Engineer: A lone arginine borders a largely hydrophobic site on our target, a beta-1,3-glucan biosynthesis protein from Pseudomonas syringae.

The target sequence is: MKEASAFCKSAMPGAIKEVYANQYWVPFAHDYGGNYLGVDLDPEQRGTSGQVINFGRDEDERFVLALSMEAFVEWLVCQLESGNALIRDEDDGGRSLNIREPESYNFLDSLPVLFASQRDLPGDPA

The starting nanobody is: QVQLQESGGGLVQPGGSLRLSCAASGTTEPLPVMGWYRQAPGKERELVASILLDLMTFYAESVEGRFTISRDNVKNTLYLQMNSLKPEDTAMYYCRDFMSRSWGQGTQVTVSS

Predicted structure:
């Protein structure tokens, strides 16, 4: 219990509560393996209510992806427009979102590279 | 030129349901990112739900658990299933294609007893 929360870290210092789970994180997307994107309605003191974060079973490091759901969707559109995000067709009609940069094959695994600059404190744009 | 046409709005009592449709034309390819916005009188237009193909769905907190966005890629049609409607859901609902930044003309949803 106490030791489990030591592995859940906010990459942007002071933005996301460093707990395994929070009832005020409202998921809106998942990888079907217990990992999610969601809206954070209970941020830490430097965070923004409504910020978009990753969390879940395998998401030890948590990132602020956007300050709102709409900002996140607009960011995704920019990645698709630039060719940095690619949609790959899967068998059985499914699809996956993959990032061309970095070396990750899926979106959740690319977050530590895409959002690395927020590890630097605070208010500094990347 | 992407053109969007919404339908399915109407007058409904609190607790009722409606399904909105948005037919897309002017393109032969699927529209990767689409969504629904709404605008109540005297308020700014707000994102209600969006969908990236059939991969990810996004919902405003105010509609989470009550609304479901979906799409039919063959018909190039976007849907919004609205359940457990409340008076505060009363608004003009707009379909948007994010890549072309196109909007439909809107369909009115009115929830009142």
């Amino acid at each position: 219990m106490k030791e489990a929360s030591a592995f859940c870290k906010s990459a942007m210092p002071g933005a996301i509560k460093e707990v395994y789970a929070n009832q005020y994180w409202v998921p809106f997307a998942h990888d079907y393996g217990g990992n999610y994107l969601g809206v954070d309605l209970d941020p830490e003191q430097r965070g923004t209510s409504g910020q978009v974060i990753n969390f879940g079973r395998d998401e030890d490091e948590r990132f602020v992806l956007a300050l709102s759901m709409e900002a996140f969707v607009e960011w995704l559109v920019c990645q698709l427009e630039s060719g940095n995000a690619l949609i790959r067709d899967e068998d059985d009609g499914g699809r996956s979102l993959n990032i061309r940069e970095p070396e990750s094959y899926n979106f959740l695994d690319s977050l530590p590279v895409l959002f690395a600059s927020q590890r630097d404190l605070p208010g500094d744009p990347a | 030129q992407v053109q969007l046409q919404e339908s399915g709005g109407g007058l409904v009592q609190p607790g009722g349901s409606l399904r909105l449709s948005c037919a897309a034309s002017g393109t032969t390819e699927p529209l990767p990112v689409m969504g629904w916005y709404r605008q109540a009188p005297g308020k700014e237009r707000e994102l209600v739900a969006s969908i990236l193909l059939d991969l990810m769905t996004f919902y405003a907190e105010s509609v989470e658990g009550r609304f479901t966005i979906s799409r039919d890629n063959v018909k190039n049609t976007l849907y919004l299933q609205m359940n457990s409607l409340k008076p505060e859901d009363t608004a003009m609902y707009y379909c948007r294609d994010f890549m072309s930044r196109s909007w439909g003309q809107g369909t009115q949803v009115t929830v009142s007893s």

Analyst: Every structure and binding outcome here is a prediction, with no experiment behind it. Numbering runs sequentially along each chain, without an antibody scheme.

Engineer: Mutations are all in the nanobody. Can the M56Y candidate be expected to out-bind the starting design?

Analyst: No, it is predicted to fall short. Met56 in CDR2 rests against target Ala29, while the tyrosine variant has no reliable pose, leaving no contacts to explain the loss. Methionine stays.

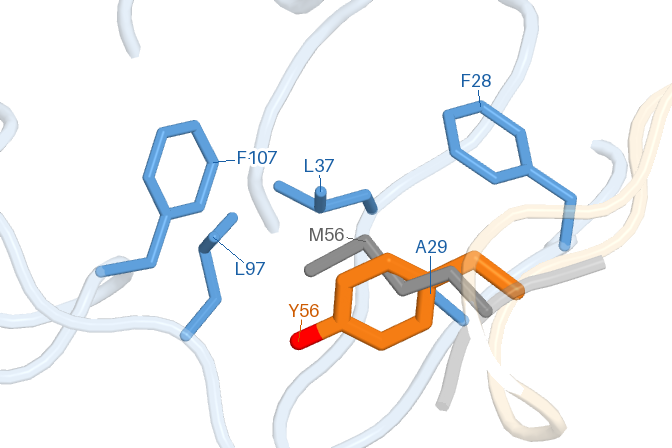
M56Y near target Phe28, Ala29 and Leu97, with the old side chain gray, the new one orange and target residues blue. These views use one predicted model apiece and draw its polar contacts as dashes; only those that persist from model to model count as bonds in the text.

Engineer: Does P32D+F58W bring stronger predicted binding?

Analyst: Yes, and this candidate becomes the running best. In CDR1, Pro32 only grazes target Ile87, whereas Asp32 packs against it and forms a salt bridge with that arginine, Arg95. In CDR2, Trp58 keeps phenylalanine's contacts with target Phe28 and Met69 but loses Phe72 and Val73. The charge pairing plausibly helps, but the mutations arrive together, so neither gets sole credit.

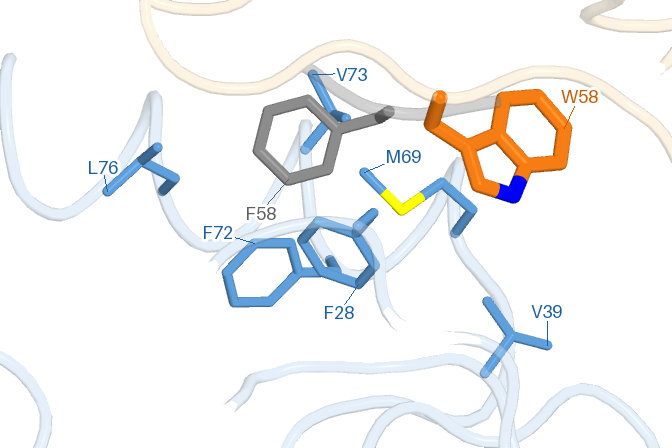
F58W among target Phe28, Met69, Phe72 and Val73.

Engineer: If D32E were the only difference from the running best, would modelled binding remain the same?

Analyst: Yes, about the same. Glutamate keeps both the Ile87 packing and the Arg95 salt bridge, suggesting that this edge of the target accepts either length of acid. Asp32 stays.

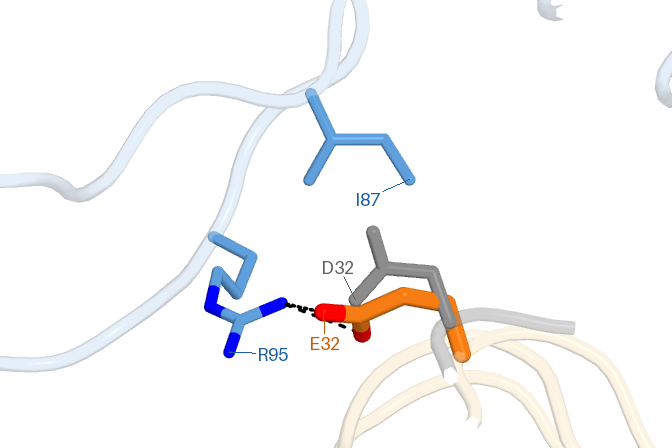
D32E beside target Ile87 and Arg95.

Engineer: Can F98L out-bind the running best in the predictions?

Analyst: No, it falls short. Phe98 in CDR3 covers target Val73 and Val77, but leucine reaches only Val73. The binder's Asp32 salt bridge also goes, and framework Tyr37 loses its hydrogen bond and packing with target Glu70. The ring may help seat the wider interface, and it stays.

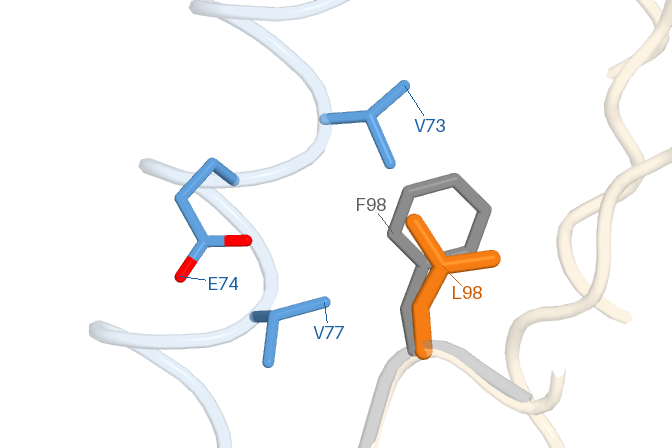
F98L beside target Val73, Glu74 and Val77.

Engineer: Does M99N strengthen computed binding?

Analyst: No, it weakens sharply. Met99 in CDR3 lies against target Val77 and Leu80, and the asparagine candidate cannot be placed with confidence. A short polar amide probably suits that hydrophobic helix face poorly. Met99 stays.

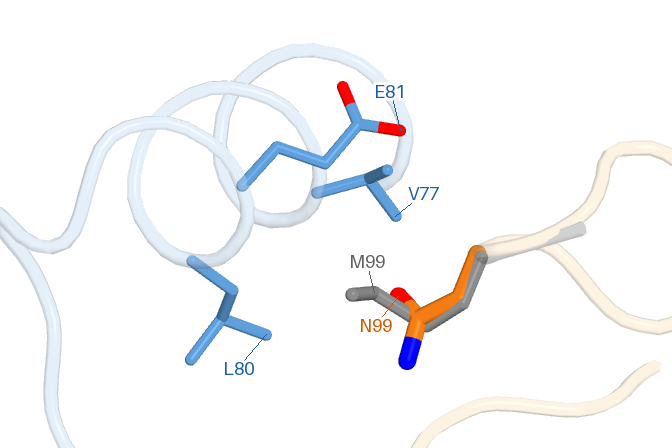
M99N laid onto the earlier design's pose, near target Val77, Leu80 and Glu81.

Engineer: With F98W as the only change, would predicted binding hold level?

Analyst: Yes, roughly. Tryptophan touches target Val73 and Val77 just as phenylalanine does, so the larger ring seems tolerated without adding anything. The running best keeps Phe98.

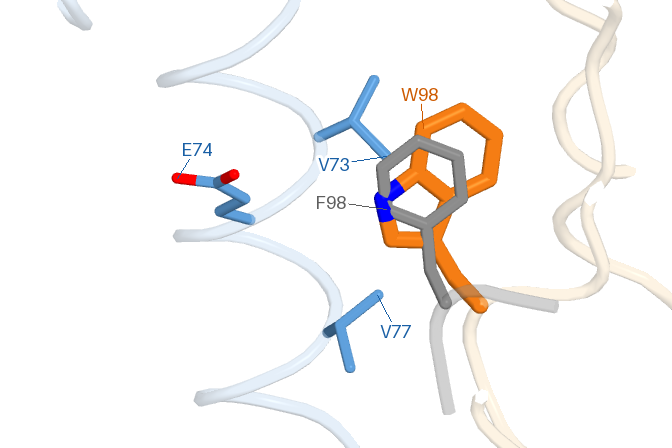
F98W beside target Val73, Glu74 and Val77.

Engineer: Can L53F be expected to beat the running best?

Analyst: Yes, predicted binding improves. Leu53 in CDR2 contacts target Ile87 and Leu97. Phenylalanine keeps Ile87 and trades Leu97 for the helix residues Leu76 and Leu80. The ring appears to fill hydrophobic space between strand and helix, outweighing some packing lost by binder Asp32 and Trp58. Phe53 is carried forward.

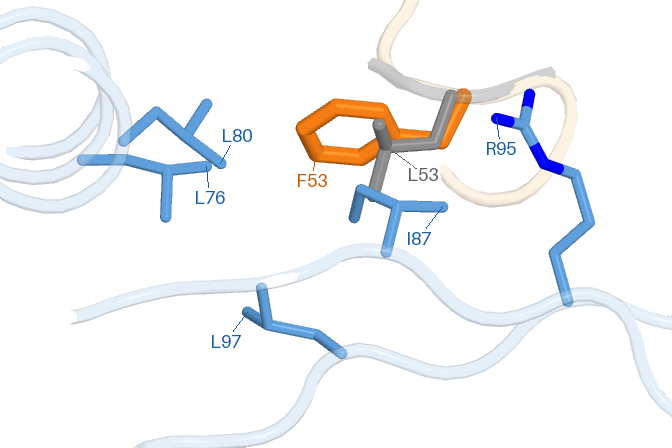
L53F among target Leu76, Leu80, Ile87 and Leu97.

Engineer: On this new background, does F98L give stronger modelled binding?

Analyst: No, it weakens greatly. Either side chain touches target Val73, but with leucine, binder Tyr37 again loses target Glu70, and binder Leu52 leaves Val73. A new salt bridge from binder Arg101 to target Glu74 apparently cannot compensate. Phe98 stays.

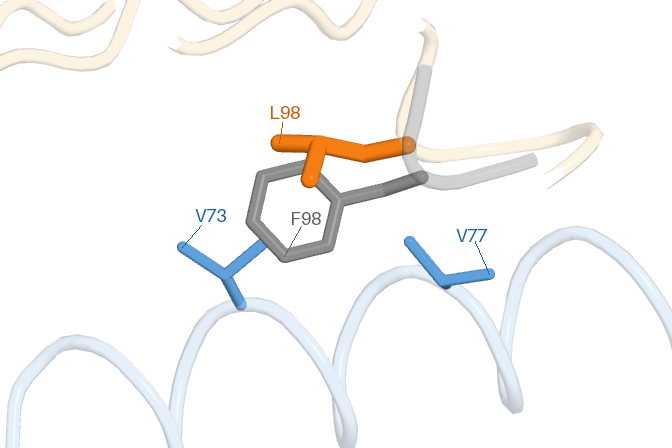
F98L beside target Val73 and Val77.

Engineer: If M56D+F98M were the only difference, would computed binding remain the same?

Analyst: No, it would drop steeply. Binder Met56 contacts target Phe28 and Ala29, and binder Phe98 contacts target Val73, but the double mutant has no dependable pose. Placing a charge on nonpolar surface could hurt, as could removing the ring, and the two effects cannot be separated. Neither mutation is kept.

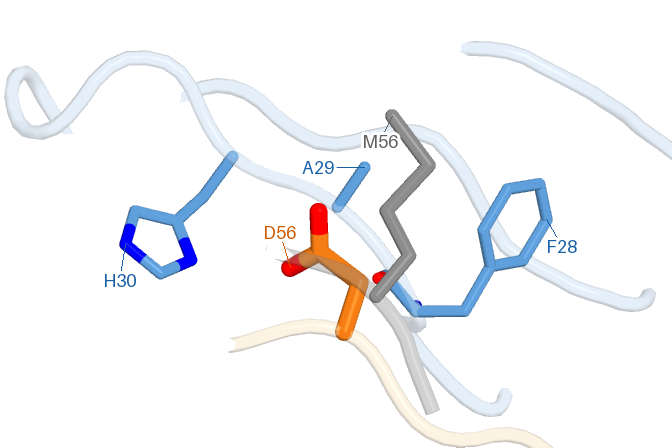
M56D near target Phe28, Ala29 and His30.

Engineer: Can M56W out-bind the running best, as modelled?

Analyst: Yes, it can, and it is carried forward. Trp56 keeps target Phe28 and Ala29 and also reaches Leu97, while binder Phe53 gains a backbone hydrogen bond to target Arg95. The broad indole probably covers this patch more fully. Tyrosine loses here on the starting background, so being aromatic may not be enough.

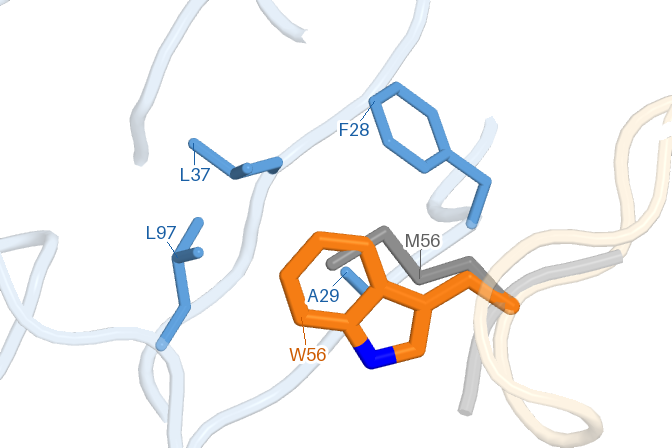
M56W among target Phe28, Ala29, Leu37 and Leu97.

Engineer: Does F53H bring stronger predicted binding?

Analyst: No, it weakens. Histidine touches target Ile87 and Arg95 but gives up Leu76, Leu80 and the backbone hydrogen bond. Binder Asp32 also loses its salt bridge. A smaller, more polar ring seems a poorer match for those leucines, so Phe53 stays.

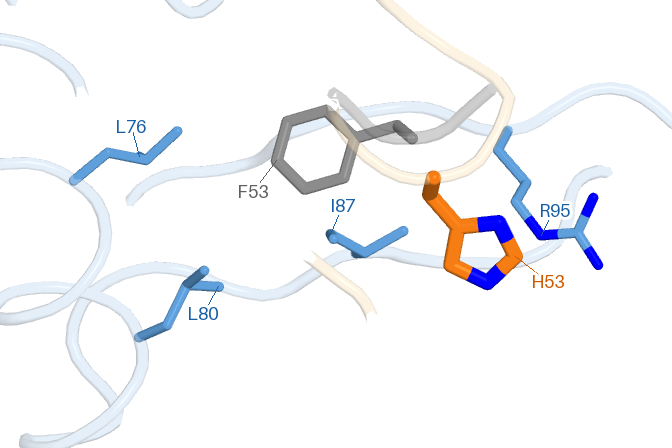
F53H among target Leu76, Leu80, Ile87 and Arg95.

Engineer: Would L52I alone leave expected binding unchanged?

Analyst: Yes, more or less. This CDR2 side chain switches from target Val73 to Leu76. Binder Trp56 gains target Phe72 and binder Arg96 pairs with target Glu74, but the Asp32 salt bridge and Phe53's contact with Leu76 disappear. The gains and losses seem to cancel, and Leu52 stays.

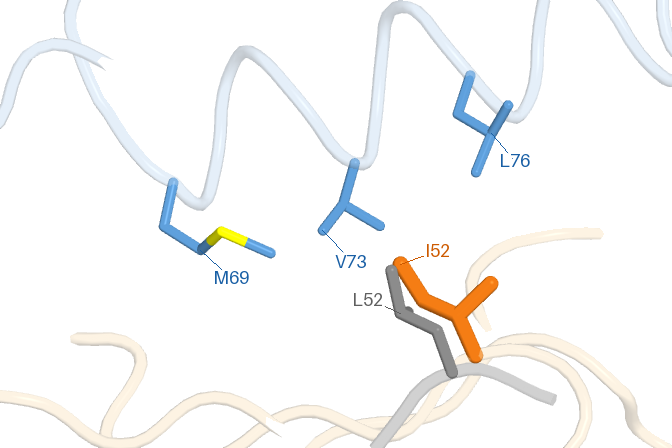
L52I near target Met69, Val73 and Leu76.

Engineer: Can F98V out-bind the running best?

Analyst: No, it is predicted to fall far short. Phe98 rests on target Val73, whereas the valine candidate finds no trustworthy pose. A short, branched side chain probably cannot replace the ring's broad surface. Phe98 remains.

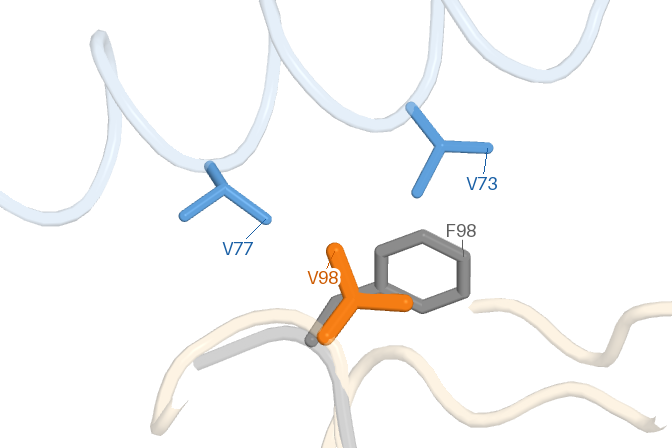
F98V laid onto the earlier design's pose, near target Val73 and Val77.

Engineer: Does S50L+F98L improve computed binding?

Analyst: No, it weakens markedly. In CDR2, Ser50 only brushes target Met69, while Leu50 packs against Met69 and Val73. Leu98, however, scarcely reaches target Val73 and Val77, and binder Tyr37 again loses target Glu70. This resembles F98L alone, so the extra packing seems unable to rescue it. The effect of S50L by itself is unknown, and both mutations are dropped.

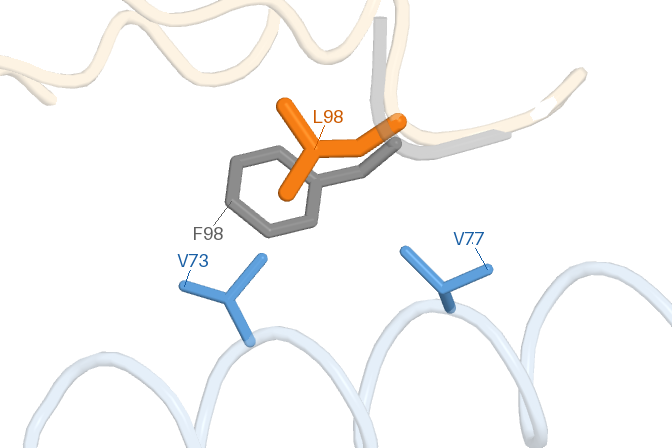
F98L near target Val73 and Val77.

Engineer: With only T57G+M99K changed, would modelled binding stay the same?

Analyst: No, it would decrease greatly. Binder position 57 skims target Phe28 either way. Lys99 replaces methionine's packing against target Val77 and Leu80 with glancing contact at Val77 and Glu81, forming no salt bridge. Binder Phe53 also loses target Leu76 and Leu80. Given M99N, lysine is a plausible cause, though glycine could also loosen CDR2. Neither is kept.

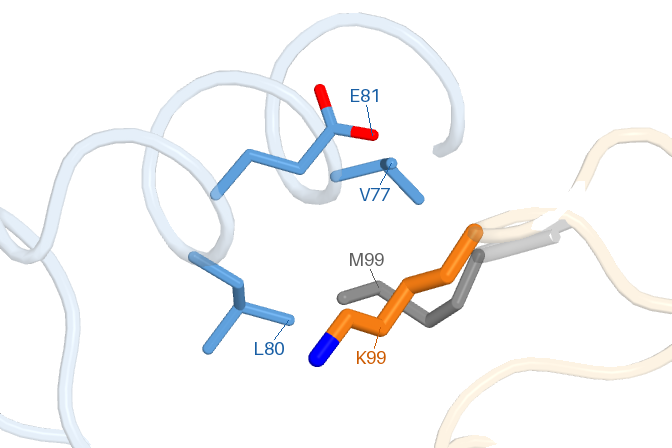
M99K beside target Val77, Leu80 and Glu81.

Engineer: Can F98K be expected to out-bind the running best?

Analyst: No, its predicted binding is far weaker. Lysine still touches target Val73, and binder Val33 gains target Val77, so the contacts do not explain the drop. A charge beside those valines may be costly. Phe98 stays.

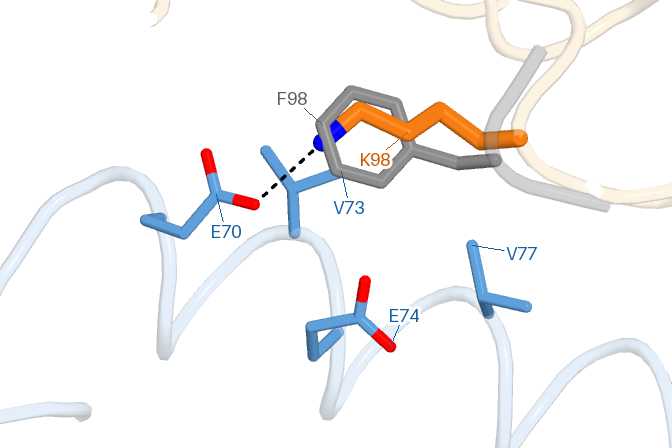
F98K among target Glu70, Val73, Glu74 and Val77.

Engineer: Which design is best overall?

Analyst: The one carrying P32D+L53F+M56W+F58W. It has a confidently modelled interface and is predicted to bind far better than the start.

Its sequence is: QVQLQESGGGLVQPGGSLRLSCAASGTTEPLDVMGWYRQAPGKERELVASILFDLWTWYAESVEGRFTISRDNVKNTLYLQMNSLKPEDTAMYYCRDFMSRSWGQGTQVTVSS

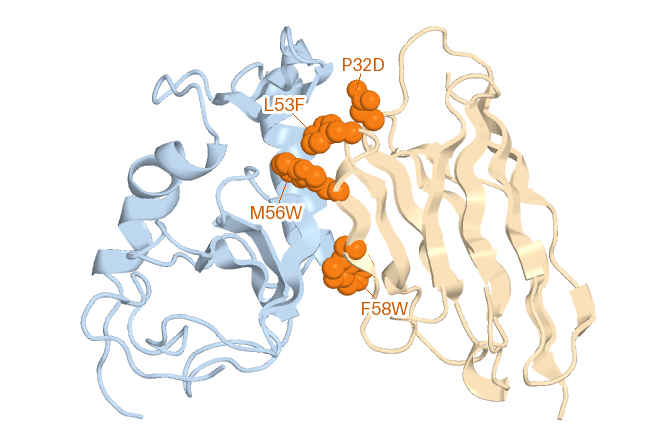
The whole final complex, with the target pale blue, the binder pale orange and the side chains of P32D+L53F+M56W+F58W as orange spheres.

Engineer: What does this target want from a binder?

Analyst: The predictions favor large hydrophobic side chains at the centre. In CDR2, Phe53 spans target Leu76, Leu80 and Ile87, Trp56 covers target Phe28, Ala29 and Leu97, and Trp58 meets target Val39 and Met69. In CDR3, they favor an aromatic ring at position 98 against target Val73, and methionine at 99 against target Val77 and Leu80.

Around that core they favor matched polar partners: an acid at binder position 32 for target Arg95, Tyr37 for target Glu70, and Arg101 for target Glu81. They argue against replacing the ring at 98 with an aliphatic or charged side chain, making 99 polar, or using histidine at 53 or tyrosine at 56.